The target was a protein from Nautiliaceae containing a dinitrogenase iron-molybdenum cofactor biosynthesis domain. Its binding site combined one face of a helix with neighbouring loops, presenting aromatic side chains among charged ones.

Target sequence: MKIAVPTSNEKTICEFIPFCKYFLLYDTETKQKKLINNPMFDIVKEKHIKKRDCGENALHTGEIIPPLLKNYDVELLIAQKLGEGMLDNLEVYNIKYKLTDEKEIEKVI

Starting design, a 74-residue minibinder: QNHPFLRLSYAQARHVLREARDSDDPEDAQMFLDIALDQLRYNRRLSGRERRRLRAAYDRTRRHLRRKFPGQIQ

The two are predicted to dock like this:
Amino acid sequence: MKIAVPTSNEKTICEFIPFCKYFLLYDTETKQKKLINNPMFDIVKEKHIKKRDCGENALHTGEIIPPLLKNYDVELLIAQKLGEGMLDNLEVYNIKYKLTDEKEIEKVI
Amino acid sequence: QNHPFLRLSYAQARHVLREARDSDDPEDAQMFLDIALDQLRYNRRLSGRERRRLRAAYDRTRRHLRRKFPGQIQ
């Protein structure tokens, strides 16, 4: 099973996906970990540096992240919070999700 | 006309300040400080008490980061 977890430091779960540097990809069968860049973080940095709109509605996180995760064959997204648009698109892309109050990635993988 | 910013709840803004404090990169820390400051300037949904508490947390976090990254935090 291929799991994705948003993180900025590979140790803790990042609560707000647009502000997370990475997704940690974990394959439960091979025990392999892979770190991929979160394109939302780059978008937020660019908009902030250029003093452009970086409001939640201007970021389109729920439209961008599910197809990215599908491209990496992710089957499960573990996060602390997910918005309704994100949940809808995860279902469209057949990606399961789990909401957790855990902060440490090692406790959920 | 609009002042576009990422509107956060009080709890979310406090988490942003925690991310700023924990950052190892002064550019990321500065960005998180700026996002929190945007709430103080533009977020009219914060209560007066929430705004005062967020201001205090912002000031403490900014002082900490200026010590952690001398000359790199505005």
């Amino acid at each position: 099973m291929k799991i994705a977890v948003p993180t900025s430091n590979e140790k803790t779960i990042c609560e707000f996906i647009p502000f997370c540097k990475y997704f940690l990809l974990y394959d439960t069968e091979t025990k392999q970990k892979k770190l991929i860049n979160n394109p939302m973080f780059d978008i937020v940095k660019e908009k902030h540096i250029k003093k452009r709109d970086c409001g939640e509605n201007a970021l389109h996180t729920g439209e961008i992240i599910p197809p990215l995760l599908k491209n990496y064959d992710v089957e499960l997204l573990i996060a602390q919070k997910l918005g309704e648009g994100m949940l809808d698109n995860l279902e469209v892309y057949n990606i399961k999700y789990k909401l957790t109050d855990e902060k440490e990635i090692e406790k959920v993988i | 006309q609009n002042h576009p910013f990422l509107r956060l709840s009080y709890a979310q803004a406090r988490h942003v300040l925690r991310e700023a404090r924990d950052s190892d990169d002064p550019e990321d820390a500065q960005m998180f400080l700026d996002i929190a400051l945007d709430q103080l300037r533009y977020n009219r949904r914060l209560s007066g008490r929430e705004r005062r508490r967020l201001r205090a947390a912002y000031d403490r976090t900014r002082r900490h980061l200026r010590r952690k990254f001398p000359g790199q935090i505005q």

All structures and binding changes here were computational predictions, not experimental observations.

At the start, the binder's first helix laid Gln12 and His15 against target Phe16, with His15 also hydrogen-bonding to target Glu15. From its second helix, Phe32 and Ile35 met target Phe19, Met31 and Asp34 rested on the target helix, and Asp28 paired with target Lys21 and Lys45.

## P4N and H15D

The P4N/H15D variant was predicted to leave the binder about as able to bind the target, and the starting design was retained. Binder Pro4, in a loop, had touched target Asp53, while His15 had engaged target Glu15 and Phe16. The variant could not be placed reliably, so its contacts offered no explanation for the tolerance.

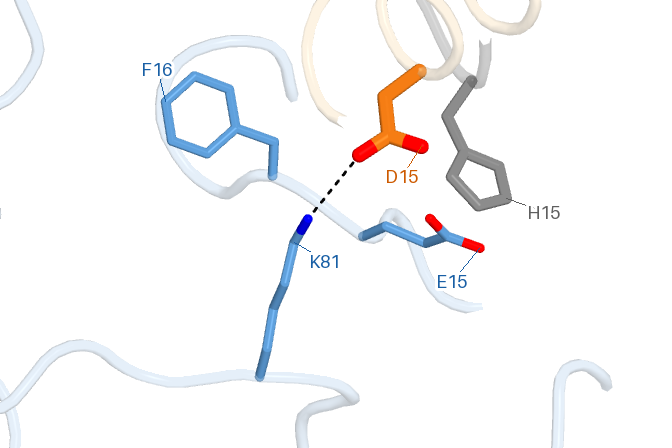
H15D near target Glu15 and Phe16, with the old side chain gray, the new one orange and target residues blue. Each close-up shows one of several predicted models, with close polar atoms joined by dashes; the description keeps to bonds found in a majority of the models.

## P4K and I35E

With P4K and I35E, the binder was expected to rank below the starting design. No dependable pose emerged. Binder Ile35 had rested on target Phe19, and a carboxylate would plausibly make a poor partner for that ring, though the lysine replacing binder Pro4 may have contributed.

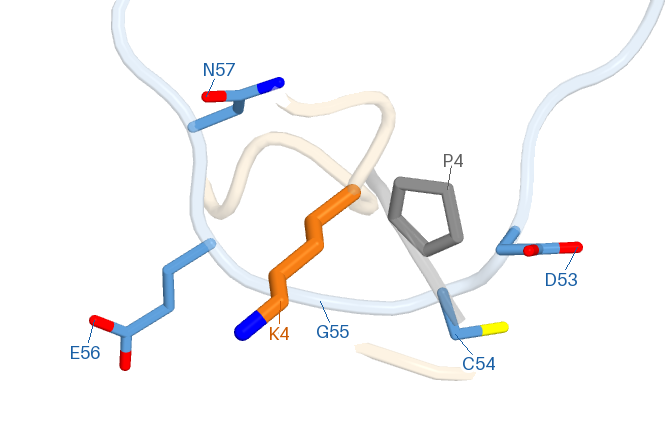
P4K beside the target stretch from Asp53 to Asn57.

## F32Y and I35L

For the F32Y/I35L variant, predicted affinity improved greatly, making it the best design so far. Binder Tyr32 kept the old ring's contact with target Phe41 and replaced packing against target Phe19 with a hydrogen bond to that residue's backbone. Binder Leu35 met target His48, where isoleucine had met Phe19.

The first helix gained contacts with target Cys14, Phe16 and Phe19, although binder His15 lost its hydrogen bond and Leu6 left target Phe19. Adding a hydrogen-bonding hydroxyl while keeping the ring was an attractive explanation, but the substitutions were not separated.

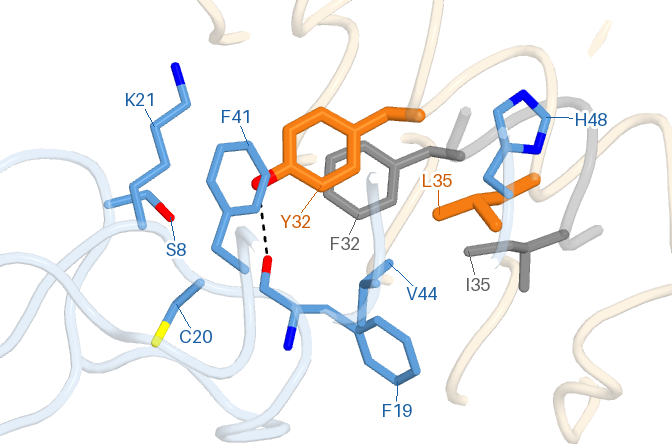
F32Y and I35L among target Phe19, Phe41, Val44 and His48.

## L6D and D34G

Introducing L6D and D34G decreased computed affinity relative to the best design so far. Binder Leu6 had reached from its loop to target Val44 and Leu59, a hydrophobic pair ill suited to aspartate, which found no lasting partner. Binder Gly34 only grazed target His48, where Asp34 had packed. The binder shifted, and a new hydrogen bond from its His15 to the target Phe16 backbone apparently did not compensate.

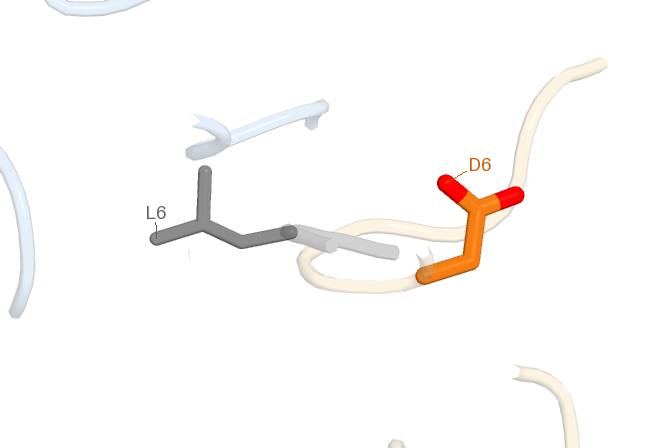
L6D, with the old binder laid onto the new pose and no target residue close enough to draw.

## P4E and D38Q

The P4E/D38Q variant was predicted to leave the binder less able to bind. Binder Glu4, like the proline, only skimmed the target loop around Lys51. In the second helix, Gln38 exchanged aspartate's salt bridge to target Lys51 for a hydrogen bond to target His48. Losing the charge pair was a plausible cost.

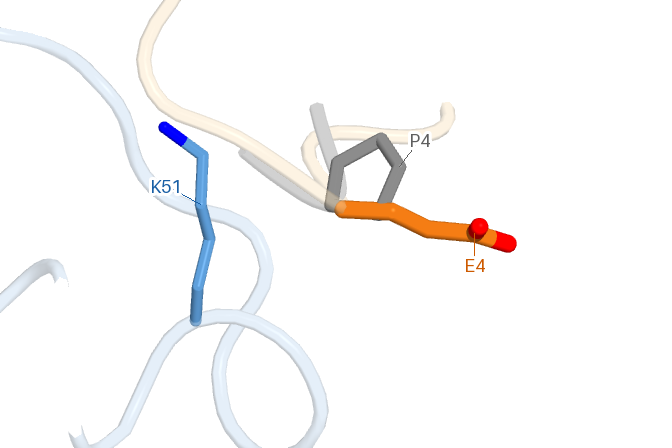
P4E near target Lys51.

## A11F and H15M

With A11F and H15M, predicted binding fell far below that of the best design so far. Binder Ala11 had sat against target Phe16, and His15 had spanned target Cys14, Glu15, Phe16 and Phe19. Crowding at position 11 or loss of the flat ring at 15 might have been responsible, but there was no trustworthy pose to inspect.

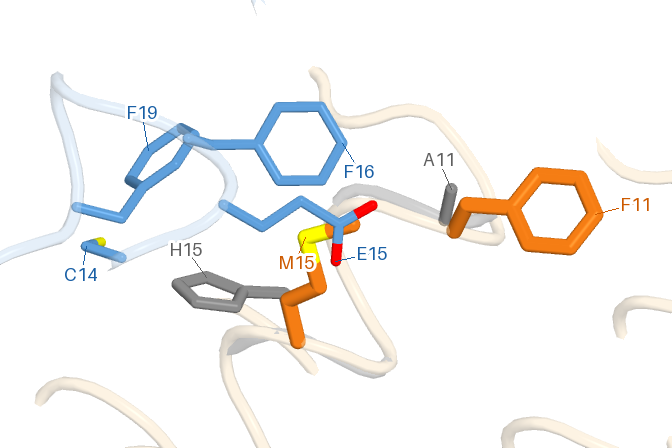
A11F and H15M laid onto the earlier design's pose, beside target Cys14, Glu15, Phe16 and Phe19.

## Q12E and H15F

For the Q12E/H15F variant, modelled affinity improved, and both substitutions were carried forward. The partners did not change: binder Glu12 lay against target Phe16 and Phe19, and binder Phe15 met those rings along with target Cys14 and Glu15. Phenylalanine, flat like histidine but less polar, may have suited this aromatic patch better, although a contribution from glutamate could not be excluded.

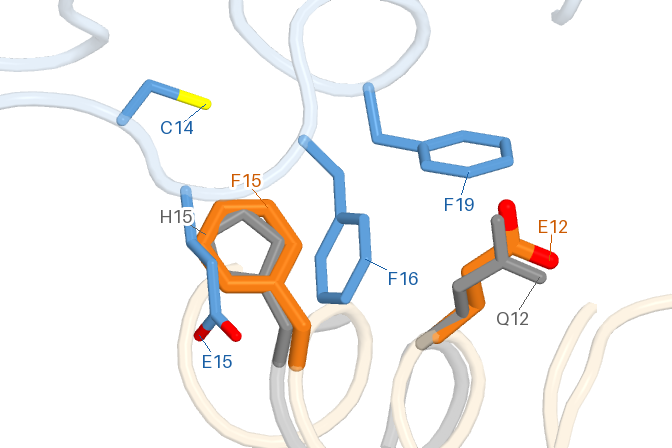
Q12E and H15F with target Cys14, Glu15, Phe16 and Phe19.

## E12V and R45N

Introducing E12V and R45N lowered predicted affinity. Binder Val12 still met target Phe16 and Phe19 and also touched Glu56, while binder Asn45, in a loop, lost arginine's salt bridge to that glutamate. Elsewhere, binder Phe5 gained backbone hydrogen bonds with target Arg52 and Cys54, and Leu6 left target Leu59. These mixed changes did not identify a cause.

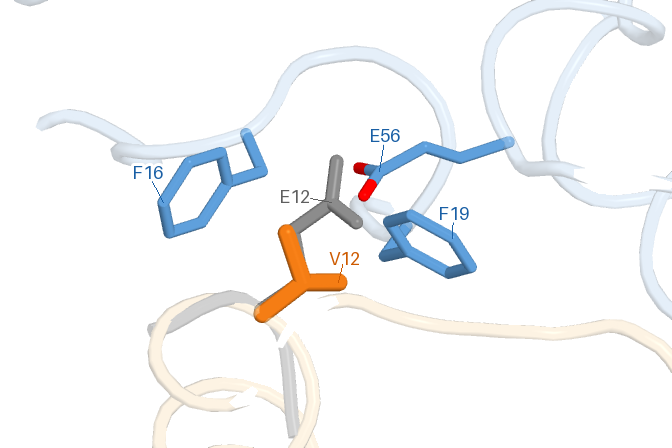
E12V beside target Phe16, Phe19 and Glu56.

## E19N and M31Q

With E19N and M31Q, the binder was expected to bind much less tightly. Its placement became uncertain. Binder Glu19 had hydrogen-bonded to target Ser8, and Met31 had lain against target Phe41, Lys45 and His48. Asparagine may have been too short for the former role, or glutamine too polar for the latter.

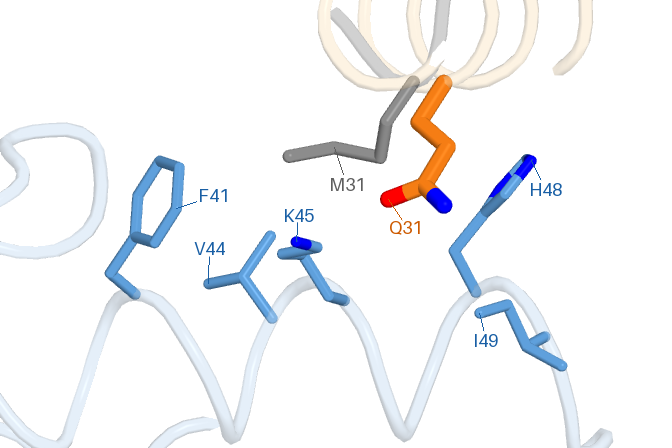
M31Q near target Phe41, Val44, Lys45 and His48.

## M31I and R45T

The M31I/R45T variant was predicted to bind about as well as the best design so far, and was not kept. Binder Ile31 retained target Lys45 and His48 but lost Phe41, and binder Thr45 gave up the salt bridge to target Glu56. Neither lost contact appeared essential, which suggested that the earlier E12V/R45N decline involved more than that bridge.

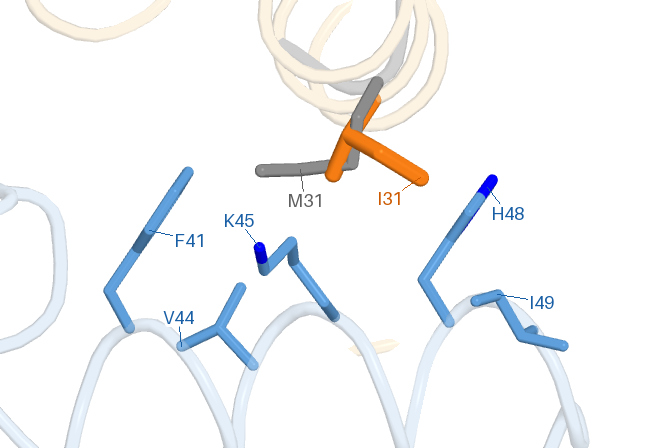
M31I near target Phe41, Val44, Lys45 and His48.

## F5Y and Y32N

With F5Y and Y32N, the binder was expected to rank far below the best design so far. Binder Phe5 had only brushed target Cys54, whereas Tyr5 lay against target Lys51 and Arg52 and hydrogen-bonded to the Lys51 backbone. Binder Asn32, however, lost both target Phe41 and the bond to the Phe19 backbone, and Met31 slipped off target His48. The losses around position 32 probably outweighed the gains in the loop.

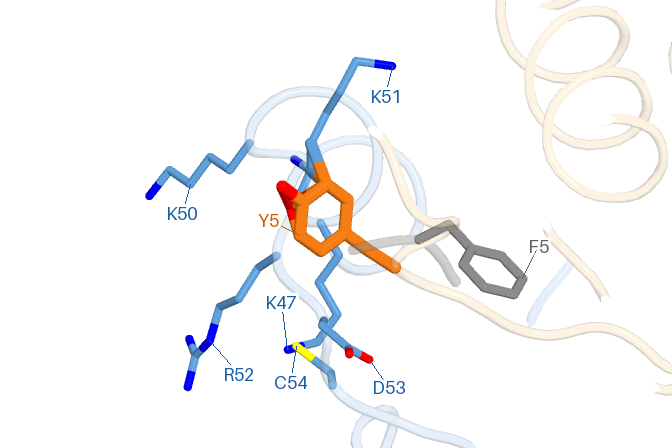
F5Y beside target Lys51, Arg52, Asp53 and Cys54.

## D28W and Y32V

For the D28W/Y32V variant, computed affinity declined sharply. No reliable complex emerged. Tryptophan lacked the charge with which binder Asp28 had engaged target Lys21 and Lys45, while valine offered neither the ring nor the hydroxyl of binder Tyr32. Either loss could have undermined the second helix's grip.

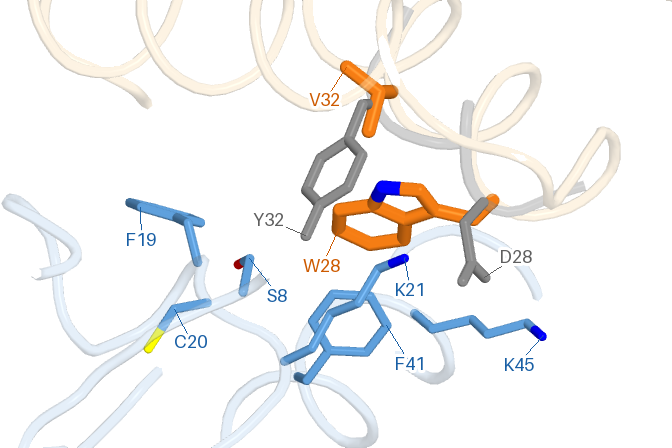
D28W and Y32V among target Phe19, Lys21, Phe41 and Lys45.

## E19L and D34I

Introducing E19L and D34I greatly decreased predicted affinity. Binder Glu19 had bonded to target Ser8, which a leucine side chain could not do, and Asp34 had rested on target His48. With the pose unresolved, it remained an inference that these polar partners were poorly served by hydrophobic replacements.

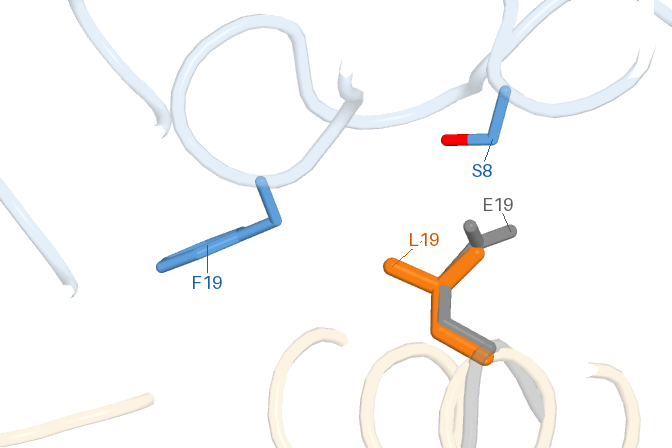
E19L near target Ser8 and Phe19.

## E12N and D38S

With E12N and D38S, the binder was expected to bind far less tightly. Both side chains became shorter, putting at risk the packing of binder Glu12 across target Phe16 and Phe19 and the salt bridge from binder Asp38 to target Lys51. The modelled arrangement was too uncertain to show which suffered.

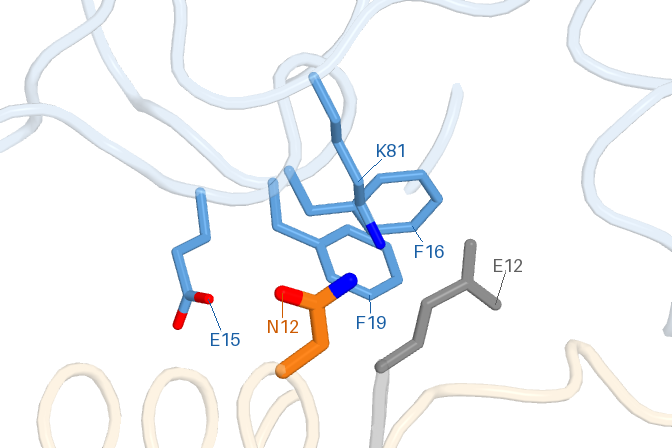
E12N near target Glu15, Phe16 and Phe19.

## P4Y and F15I

The P4Y/F15I variant was predicted to leave the binder much less able to bind. It had no well-defined pose. Binder Pro4 had made only glancing contacts, whereas Phe15 had covered the target's Phe16 and Phe19 patch. Replacing that ring with a branched aliphatic group was the likelier cause, echoing the variant containing H15M.

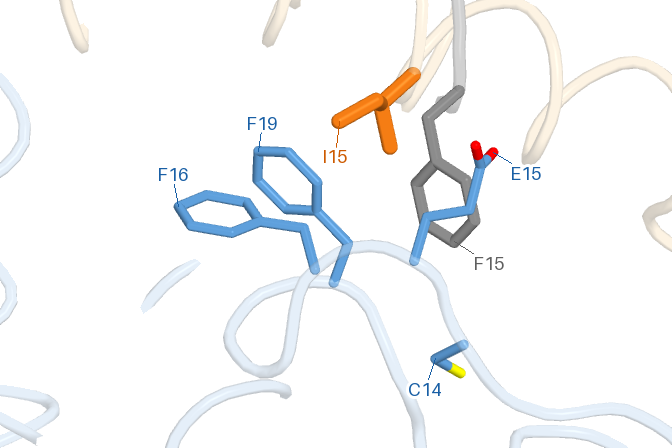
F15I beside target Cys14, Glu15, Phe16 and Phe19.

## F15Y and R45E

With F15Y and R45E, predicted binding ranked alongside that of the best design so far, which stayed in place. Binder Tyr15 preserved the contacts with target Cys14, Glu15, Phe16 and Phe19, consistent with a preference for a ring there. Binder Glu45 lost the pairing with target Glu56, so even charge reversal seemed tolerable in this combination.

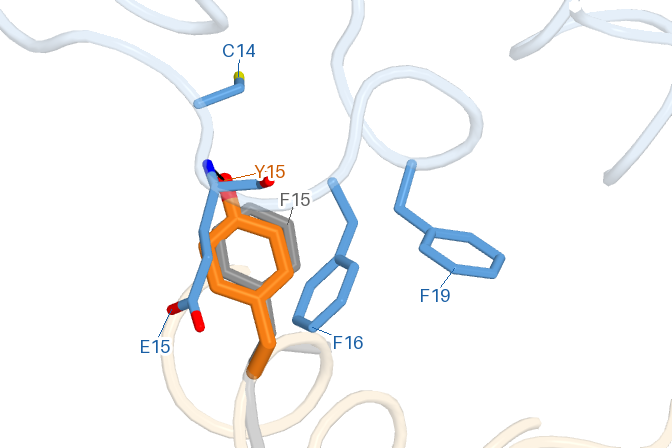
F15Y beside target Cys14, Glu15, Phe16 and Phe19.

## S23T and M31L

For the S23T/M31L variant, modelled affinity improved, and it became the best design so far. Binder Thr23, in a loop, kept serine's hydrogen bond to target Lys21, and Leu31 kept methionine's contacts with target Phe41, Lys45 and His48. A turn further along, binder Leu35 gained target Val44. The less flexible leucine may have seated the helix more snugly, though its effect was not isolated from threonine's.

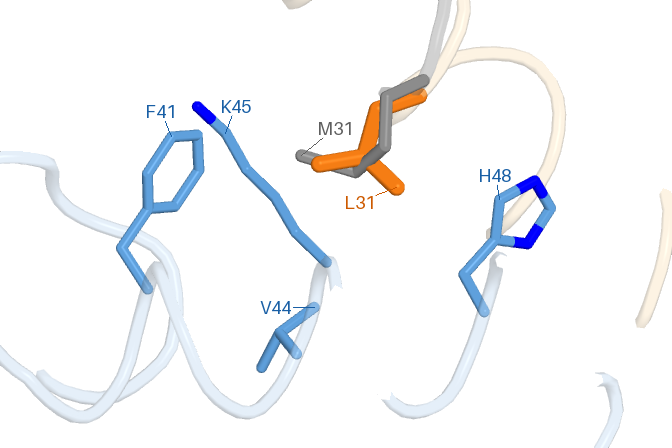
M31L with target Phe41, Val44, Lys45 and His48.

## D28R and L35F

Introducing D28R and L35F sharply reduced computed affinity. Binder Arg28 still touched target Phe41 but lost the salt bridges to Lys21 and Lys45, whose positive charge probably repelled it. The bulkier binder Phe35 reached target Phe19 and His48 as well as Val44. The pose moved, drawing binder Leu8 and Glu12 off target Phe19, and a new bridge from binder Glu27 to target Lys45 was evidently not enough.

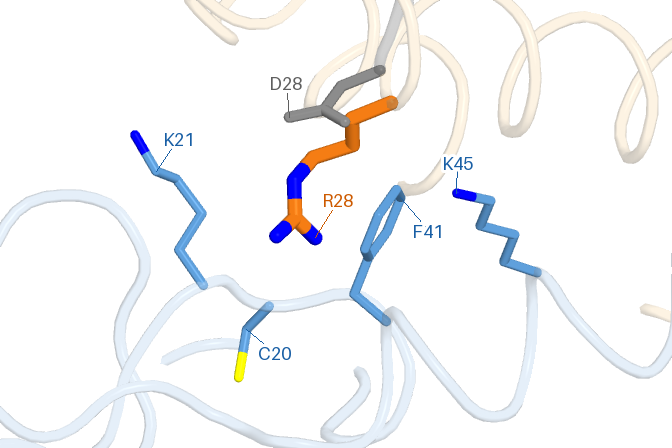
D28R near target Lys21, Phe41 and Lys45.

## D28Y and D34T

With D28Y and D34T, the binder was expected to bind much less tightly. Binder Tyr28 kept the packing against target Lys21 and Phe41 and added a hydrogen bond to target Ser8, but formed no salt bridges. Binder Thr34 still touched target His48 without aspartate's hydrogen bond. Since the packing survived, the lost polar interactions were the likelier explanation.

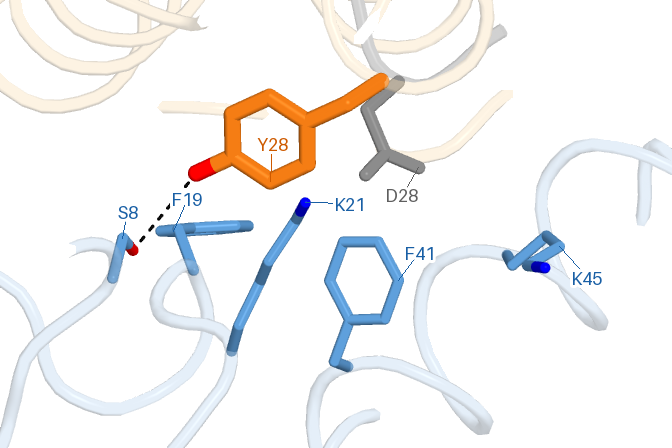
D28Y among target Ser8, Lys21, Phe41 and Lys45.

## What the predictions favored

The best design overall was the S23T/M31L variant, which also carried Q12E, H15F, F32Y and I35L. It was predicted to bind far better than the start, through a confidently modelled interface.

Final sequence: QNHPFLRLSYAEARFVLREARDTDDPEDAQLYLDLALDQLRYNRRLSGRERRRLRAAYDRTRRHLRRKFPGQIQ

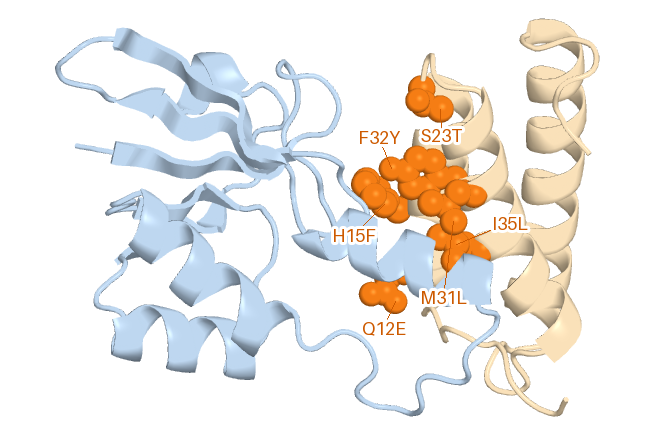
The final complex, with the target pale blue, the binder pale orange and side chains differing from the start as orange spheres.

Because substitutions came in pairs, individual preferences remained inferences. The predictions favored aromatic binder residues against the target's phenylalanines: phenylalanine or tyrosine at position 15 for target Phe16 and Phe19, and tyrosine at 32 for target Phe41 and the Phe19 backbone. Around these they favored moderately sized hydrophobic groups, with leucine at binder positions 6, 31 and 35 facing the target helix.

They also favored well-placed acids, most clearly binder Asp28 against target Lys21 and Lys45. Binder Glu12, Glu19, Asp34 and Asp38 seemed worth retaining too, though Asp38 made no steady contact in the final complex. Binder Arg45 appeared replaceable despite its salt bridge.

The changes to avoid were removing the ring at binder position 15 or 32, neutralizing or reversing the charge at 28, and putting polar groups at 6, 31 or 35. New contacts elsewhere did not rescue predicted binding in variants that had lost binder Asp28 or Tyr32.